Shaping an Antibody Fv Against a Bacterial Nif11 Domain-Containing Protein

The site on this bacterial Nif11 domain-containing protein poses a problem of mixed chemistry. Its helices and loops place nonpolar side chains beside arginines and acidic residues, so an antibody must cover greasy patches without leaving buried charges unpaired. All structures and binding effects described here are model predictions, not experimental findings.

Target: MAREGSGGLLPEGESLRRALRWLDERAREAPNVDRAGAIAEAGRRFDLTPLEEEFLIRSWRSPGAAGG

Starting Fv: VH: EVQLVESGGGLVQPGGSLRLSCAASGFTFSSYFMNWVRQAPGKGLEWVGQIRSKLLGSTTHYAESVKGRFTISRDDSKNSLYLQMNSLKTEDTAVYYCAREDLQRPLGIDYWGQGTTVTVSS VL: DIVMTQTPLSLSVTPGQPASISCKSSQSLLNMYGINLLNWVLQKPGQSPQRLIYEASNRDSGVPDRFSGSGSGTDFTLKISRVEAEDVGVYYCMQYFFGFTFGQGTKLEIK

Co-folded model of the target and the binder:
Amino acid sequence: MAREGSGGLLPEGESLRRALRWLDERAREAPNVDRAGAIAEAGRRFDLTPLEEEFLIRSWRSPGAAGG
Amino acid sequence: EVQLVESGGGLVQPGGSLRLSCAASGFTFSSYFMNWVRQAPGKGLEWVGQIRSKLLGSTTHYAESVKGRFTISRDDSKNSLYLQMNSLKTEDTAVYYCAREDLQRPLGIDYWGQGTTVTVSS
Amino acid sequence: DIVMTQTPLSLSVTPGQPASISCKSSQSLLNMYGINLLNWVLQKPGQSPQRLIYEASNRDSGVPDRFSGSGSGTDFTLKISRVEAEDVGVYYCMQYFFGFTFGQGTKLEIK
């Protein structure tokens, strides 16, 4: 988590990039992946902060998601 | 089908406390993020805070204007969301809505309750 | 916090005429997939708010096609091609990129 003073700044870091890569790979291998479960597992696996988890919750899309 | 019913609003003096409830039905409550949003008389909507689903640890997040004074909790066995408001100020006077957020379809707030009115007045 | 600014704050429209509401955010609402994380919300008189538009441009179920959302990044617009009496209320834009914040609201009235 990158906390640079103000509360509007989104995190950037190696953990988040690894989590996104892992999530994308998992979704390709199992297209029926439960989004919430996958995000929770990524949070544990990569030791994500609450801010990093919020980014995934709002932004990550599994394969086959229809715009939302 | 989906229903969100707030209760517990009322008249309270500055410095007092009040606890709001939101009874949920028609969906698997424990799987959703829940939010409180308020609206002061004649004013716009203001986000108050959020509590995440059980799967994501039921963690809470708050607007700066209420941090340290308000506490959000949930009881998944009772399908209920709560807002404990302490050290109330006149500017906390508002209608308080509970609002649902779907993790699987992250499209913002999809359902709103009818609201409960809190009046903070001396 | 991401600040949302709406203009105008009040709008009085003859039935059948178009209406346009602008919303600007202090930060881009585009996520990494190029999707704008913006809702438009309507609160009709005496009612709770309800979502009209998600992802800046997608109408929610049951929303008439005279409503359209457009824009990207920091500048967004809600248009009503032909205002009807049932469209009266207060319209809010809301970002859900990080936390939630609302614009000030635009009150739409029929004249």

Numbering is sequential along each chain. Each design is compared with the parent sequence, the best one so far, which changes only when a design scores above it.

1. Light-chain Tyr33→Arg scores level with the parent sequence. The tyrosine lies against target Ser59, Trp60 and Arg61, whereas the arginine, in a shifted pose, meets target Leu20 and forms a salt bridge with target Asp24. One set of contacts appears to offset the other, and tyrosine stays.

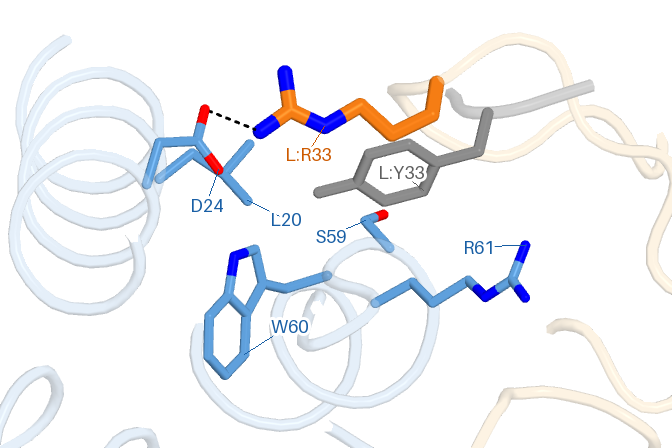
Light-chain Tyr33→Arg, with the old side chain gray, the new one orange, and target Leu20, Asp24, Ser59, Trp60 and Arg61 blue. Throughout, dashed lines are the polar contacts of just the one model drawn; some don't hold up in repeat predictions, and the text doesn't count them.

2. Heavy-chain Phe33→Val scores below the parent sequence. The aromatic ring rests on target Ile57, and valine may be too short to reach it. No reliable complex is predicted to confirm this.

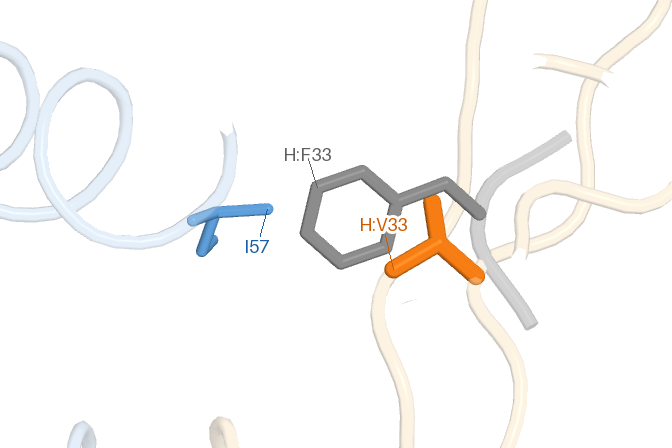
Heavy-chain Phe33→Val beside target Ile57.

3. Heavy-chain Glu101→Gly/Leu107→Glu with light-chain Gly99→Arg scores below the parent sequence. Heavy-chain Glu101 can no longer pair with target Arg58, and the new arginine may bring a like charge near it. Heavy-chain Leu107 has no steady contact to lose. The pose is uncertain, and the effects cannot be separated.

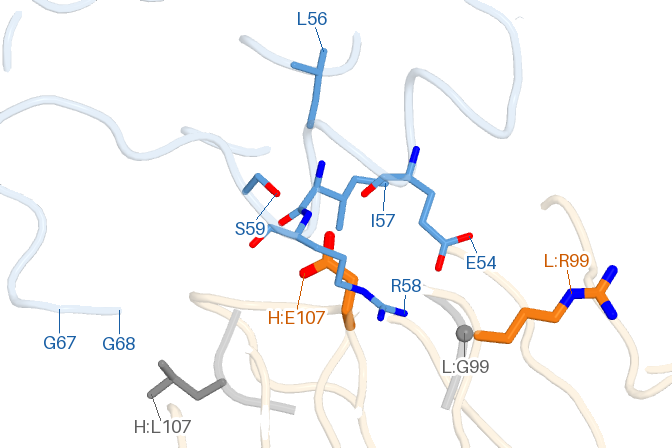
Heavy-chain Leu107→Glu and light-chain Gly99→Arg, overlaid on the parent pose near target Glu54 and Arg58.

4. Heavy-chain Leu103→Val scores far above the parent sequence and is carried forward. Both residues touch target Ala36 and hydrogen-bond through their backbone to target Arg35, so local contacts do not explain the gain. Elsewhere, heavy-chain Pro106 meets target Arg58 and light-chain Phe98 meets target Pro11, suggesting a subtle resettling.

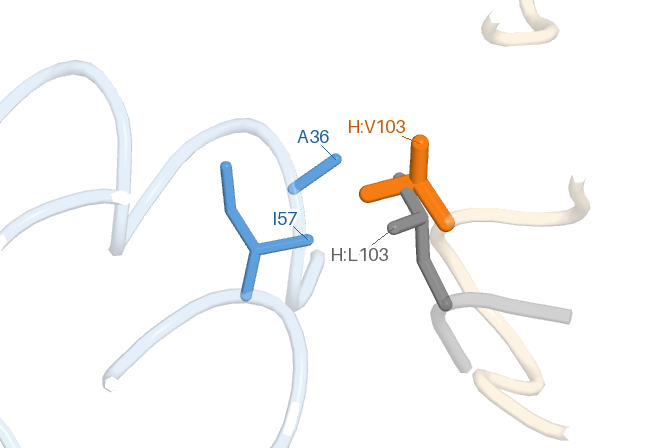
Heavy-chain Leu103→Val with target Ala36 and Ile57.

5. With light-chain Met32→Ile, the design scores above the parent sequence and replaces it. The side chain keeps target Phe55 and trades target Leu20 for Leu10, while light-chain Ile35 and Glu55 engage target Arg61 by packing and a salt bridge, respectively. A branched, less flexible residue may cost less to hold in place.

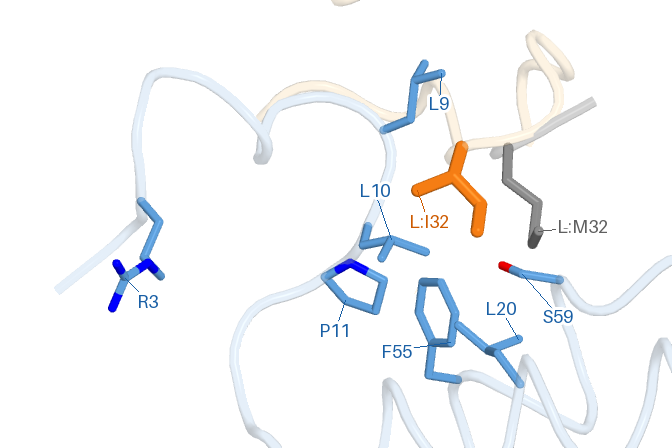
Light-chain Met32→Ile among target Leu10, Leu20 and Phe55.

6. Combining heavy-chain Leu56→Asp with light-chain Asn31→Gly/Gly99→Ser gives a design scoring far below the parent sequence. The leucine covers target Ala36, Ala40 and Ile57, a nonpolar patch that aspartate only grazes. Light-chain Gly31 loses most contact with target Ser59, while light-chain Ser99 preserves the backbone hydrogen bonds to target Glu54 and Arg58. The misplaced charge is a plausible but unisolated cause.

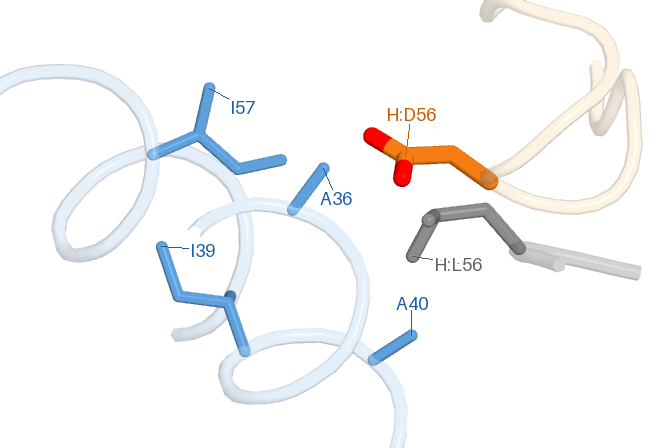
Heavy-chain Leu56→Asp with target Ala36, Ala40 and Ile57.

7. Heavy-chain Leu56→Phe/Val103→Leu/Leu107→Glu scores above the parent sequence, and all three mutations are kept. Phenylalanine retains target Ala40 and Ile57 and reaches Ile39 in place of Ala36. The restored leucine makes the same contacts as valine, and heavy-chain position 107 still has no stable partner. The ring may fill the patch better, though credit belongs to the combination.

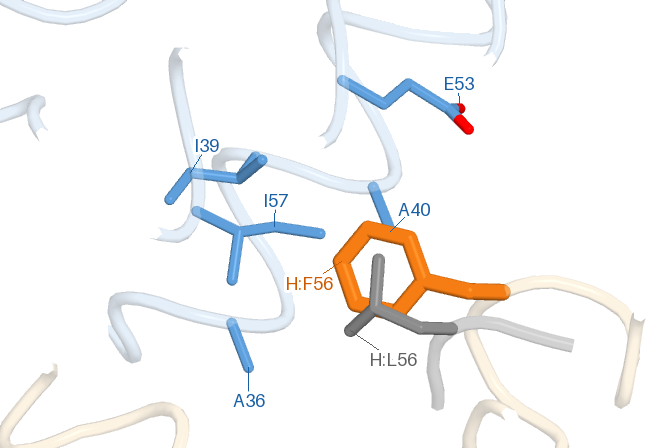
Heavy-chain Leu56→Phe with target Ala36, Ile39, Ala40 and Ile57.

8. Heavy-chain Pro106→Gln scores far below the parent sequence. Proline sits against target Arg35 and Arg58; glutamine adds hydrogen bonds to the target backbone from Arg58 to Trp60. However, light-chain Asn31 and Tyr96 lose theirs to target Ser59 and Arg58. New bonds may not repay the loss of proline's rigidity.

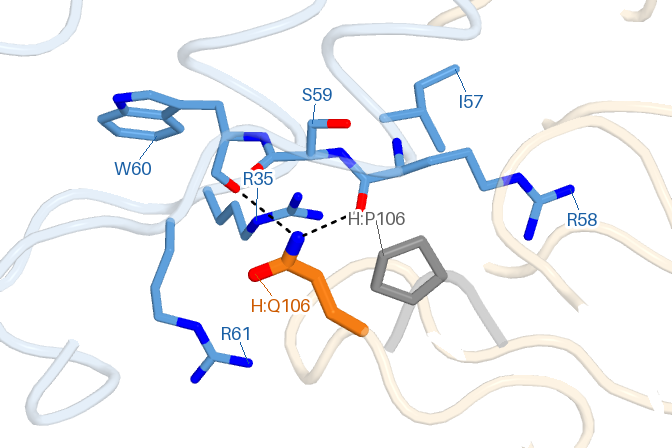
Heavy-chain Pro106→Gln with target Arg35 and Arg58 through Arg61.

9. The heavy-chain Leu103→Asp design scores far below the parent sequence. Packing against target Ala36 and the backbone hydrogen bond to target Arg35 fade to glancing contact, and heavy-chain Arg52 loses its salt bridge to target Glu53. Stripping water from a carboxylate is probably too costly where leucine or valine fits.

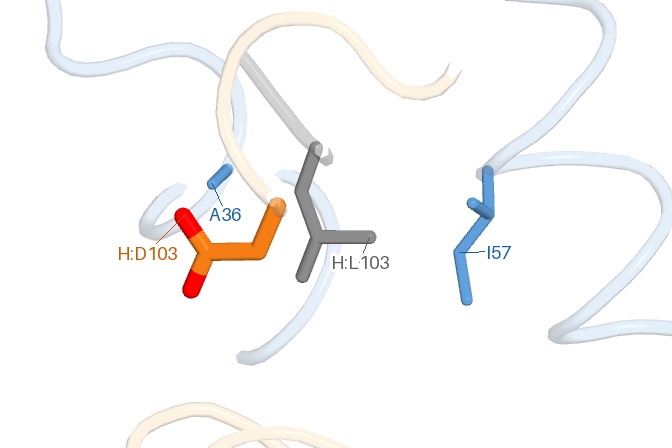
Heavy-chain Leu103→Asp beside target Ala36 and Ile57.

10. Light-chain Ile32→Val scores about even with the parent sequence. Contact moves from target Phe55 to Leu10, suggesting that either branched side chain can find a nonpolar partner. Isoleucine is retained.

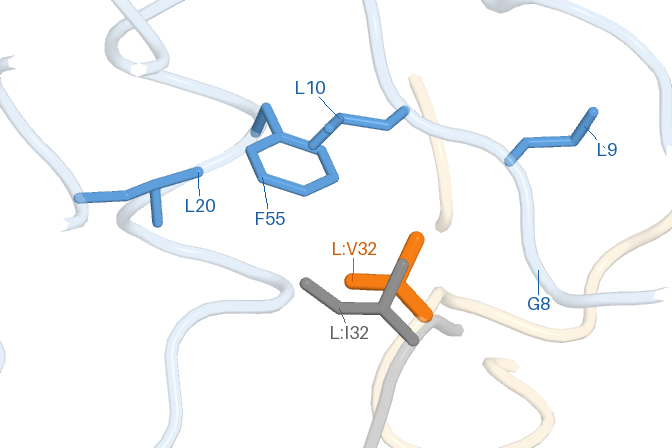
Light-chain Ile32→Val near target Leu10 and Phe55.

11. Together, heavy-chain Glu101→Met/Leu103→Val and light-chain Leu37→Phe score far below the parent sequence. The valine and phenylalanine keep their predecessors' contacts, but neutral methionine gives up the salt bridge to target Arg58 and finds no lasting partner. That lost pairing is the likeliest cause, although it is not tested alone.

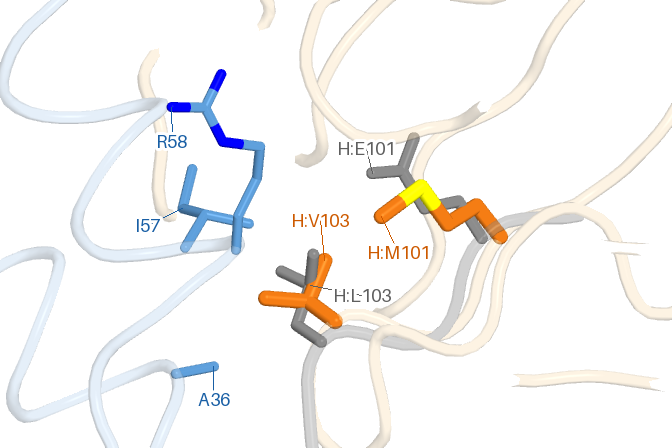
Heavy-chain Glu101→Met/Leu103→Val with target Ala36, Ile57 and Arg58.

12. Light-chain Asn31→Ser/Tyr33→Asn/Phe97→Asp scores far below the parent sequence. Before mutation, the asparagine hydrogen-bonds to target Ser59, the tyrosine covers target Ser59 through Arg61, and the phenylalanine meets target Phe55. Removing both rings probably sacrifices packing, but the design cannot be placed on the target with confidence.

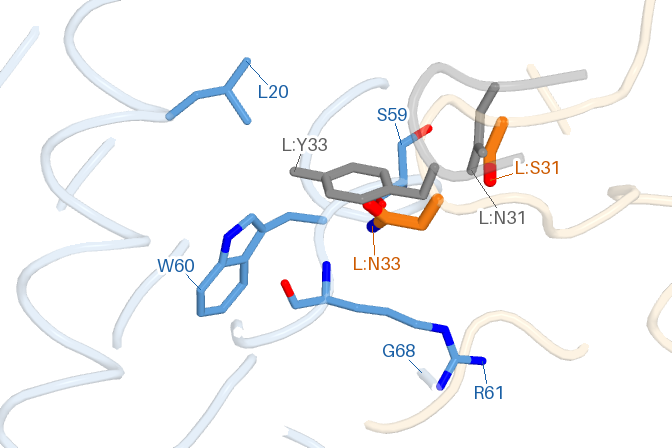
Light-chain Asn31→Ser/Tyr33→Asn near target Ser59, Trp60 and Arg61.

13. With heavy-chain Gln50→Asp/Phe56→Gly/Glu101→Asp, the design scores far below the parent sequence. The original glutamine only brushes target Arg58. Glycine removes the ring covering target Ile39, Ala40 and Ile57, and shortening the glutamate may strain its bridge to target Arg58. Without a dependable pose, these explanations remain tentative.

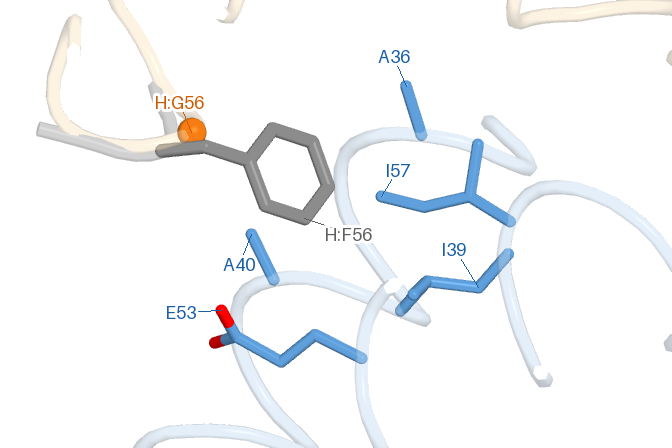
Heavy-chain Phe56→Gly, overlaid on the parent pose near target Ile39, Ala40 and Ile57.

14. Heavy-chain Pro106→Arg scores far below the parent sequence. Arginine keeps proline's partners and bonds to the backbone of target Trp60, but brings positive charge close to target Arg35. Light-chain Ile35 and Glu55 also release target Arg61. Repulsion may contribute, yet neutral glutamine fares poorly too, which points to proline's shape.

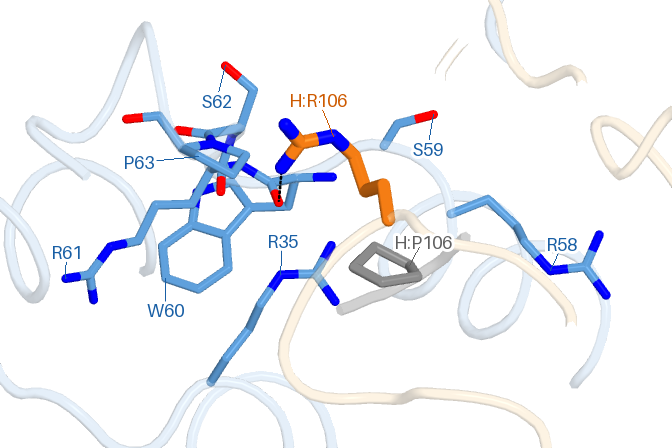
Heavy-chain Pro106→Arg with target Arg35, Arg58, Trp60 and Arg61.

15. The heavy-chain Gln104→Trp design scores far below the parent sequence. Glutamine hydrogen-bonds to target Asp34 and the backbone of target Arg35, whereas tryptophan merely skims that arginine. A bulky indole apparently cannot reproduce the amide's bonding geometry.

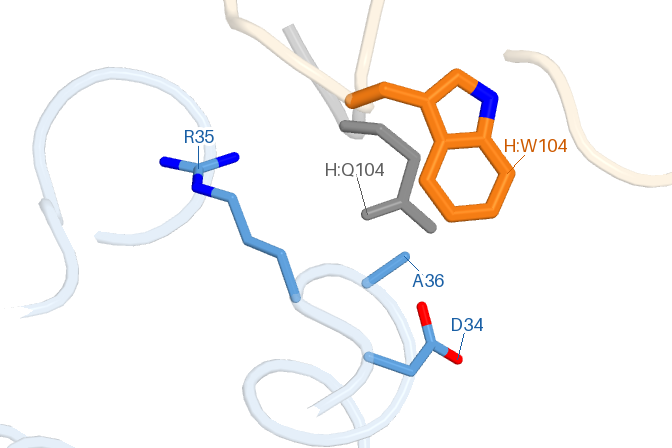
Heavy-chain Gln104→Trp beside target Asp34, Arg35 and Ala36.

16. Heavy-chain Phe56→Thr scores below the parent sequence. Threonine keeps target Ala40 but misses Ile39 and Ile57, and heavy-chain Leu55 slips off target Ala40. This single mutation supports the inference that the patch favors a large nonpolar side chain.

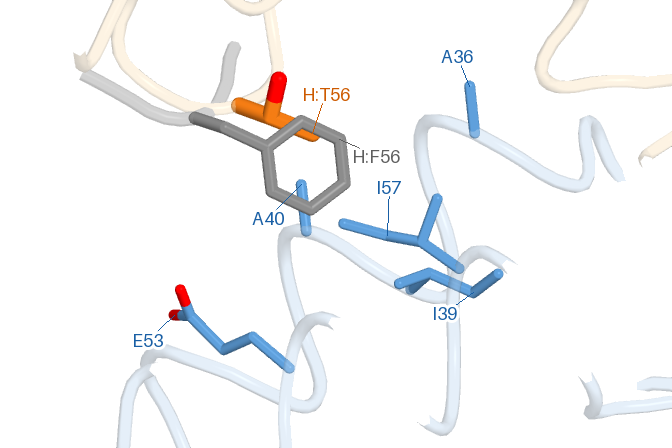
Heavy-chain Phe56→Thr with target Ile39, Ala40 and Ile57.

17. Heavy-chain Arg52→Tyr/Glu101→Asn plus light-chain Asn31→Gly scores far below the parent sequence. The mutations remove the charges that pair with target Glu53 and Arg58, along with the amide that bonds to target Ser59. Lost polar pairing is a reasonable explanation, though no trustworthy pose emerges.

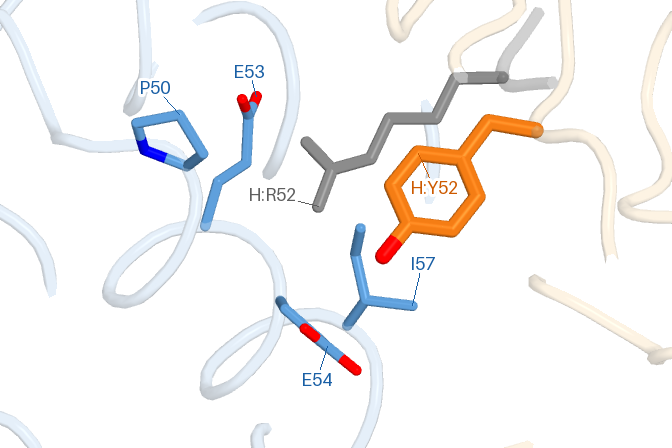
Heavy-chain Arg52→Tyr near target Pro50, Glu53 and Glu54.

Design 7 is the best overall and scores far above the starting Fv, with a confidently predicted interface. It differs from the start by heavy-chain Leu56→Phe/Leu107→Glu and light-chain Met32→Ile.

Final Fv: VH: EVQLVESGGGLVQPGGSLRLSCAASGFTFSSYFMNWVRQAPGKGLEWVGQIRSKLFGSTTHYAESVKGRFTISRDDSKNSLYLQMNSLKTEDTAVYYCAREDLQRPEGIDYWGQGTTVTVSS VL: DIVMTQTPLSLSVTPGQPASISCKSSQSLLNIYGINLLNWVLQKPGQSPQRLIYEASNRDSGVPDRFSGSGSGTDFTLKISRVEAEDVGVYYCMQYFFGFTFGQGTKLEIK

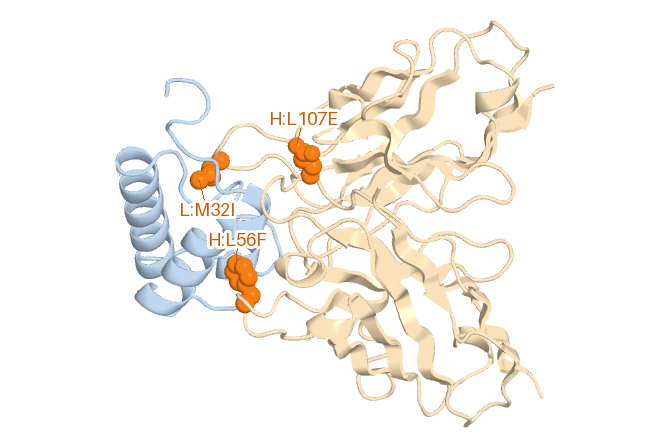
The final complex, with the target pale blue, the antibody pale orange, and side chains that differ from the start as orange spheres.

The predictions favor nonpolar cover for the target's nonpolar patches: a ring at heavy-chain 33 against target Ile57, a large hydrophobic residue at heavy-chain 56, and valine or leucine at heavy-chain 103 against target Ala36. Valine leads in the only isolated comparison of those two. Light-chain 32 suits isoleucine or valine, while light-chain 33 tolerates tyrosine or arginine.

Around these patches, the predictions favor glutamine at heavy-chain 104 for hydrogen bonding and proline at heavy-chain 106 for shape. They also support keeping heavy-chain Glu101 opposite target Arg58, heavy-chain Arg52 opposite target Glu53, and light-chain Asn31 opposite target Ser59, although that evidence comes from combined mutations. They disfavor shrinking the heavy-chain rings, placing carboxylates on nonpolar patches, leaving target charges unpaired, and trading the proline for extra hydrogen bonds.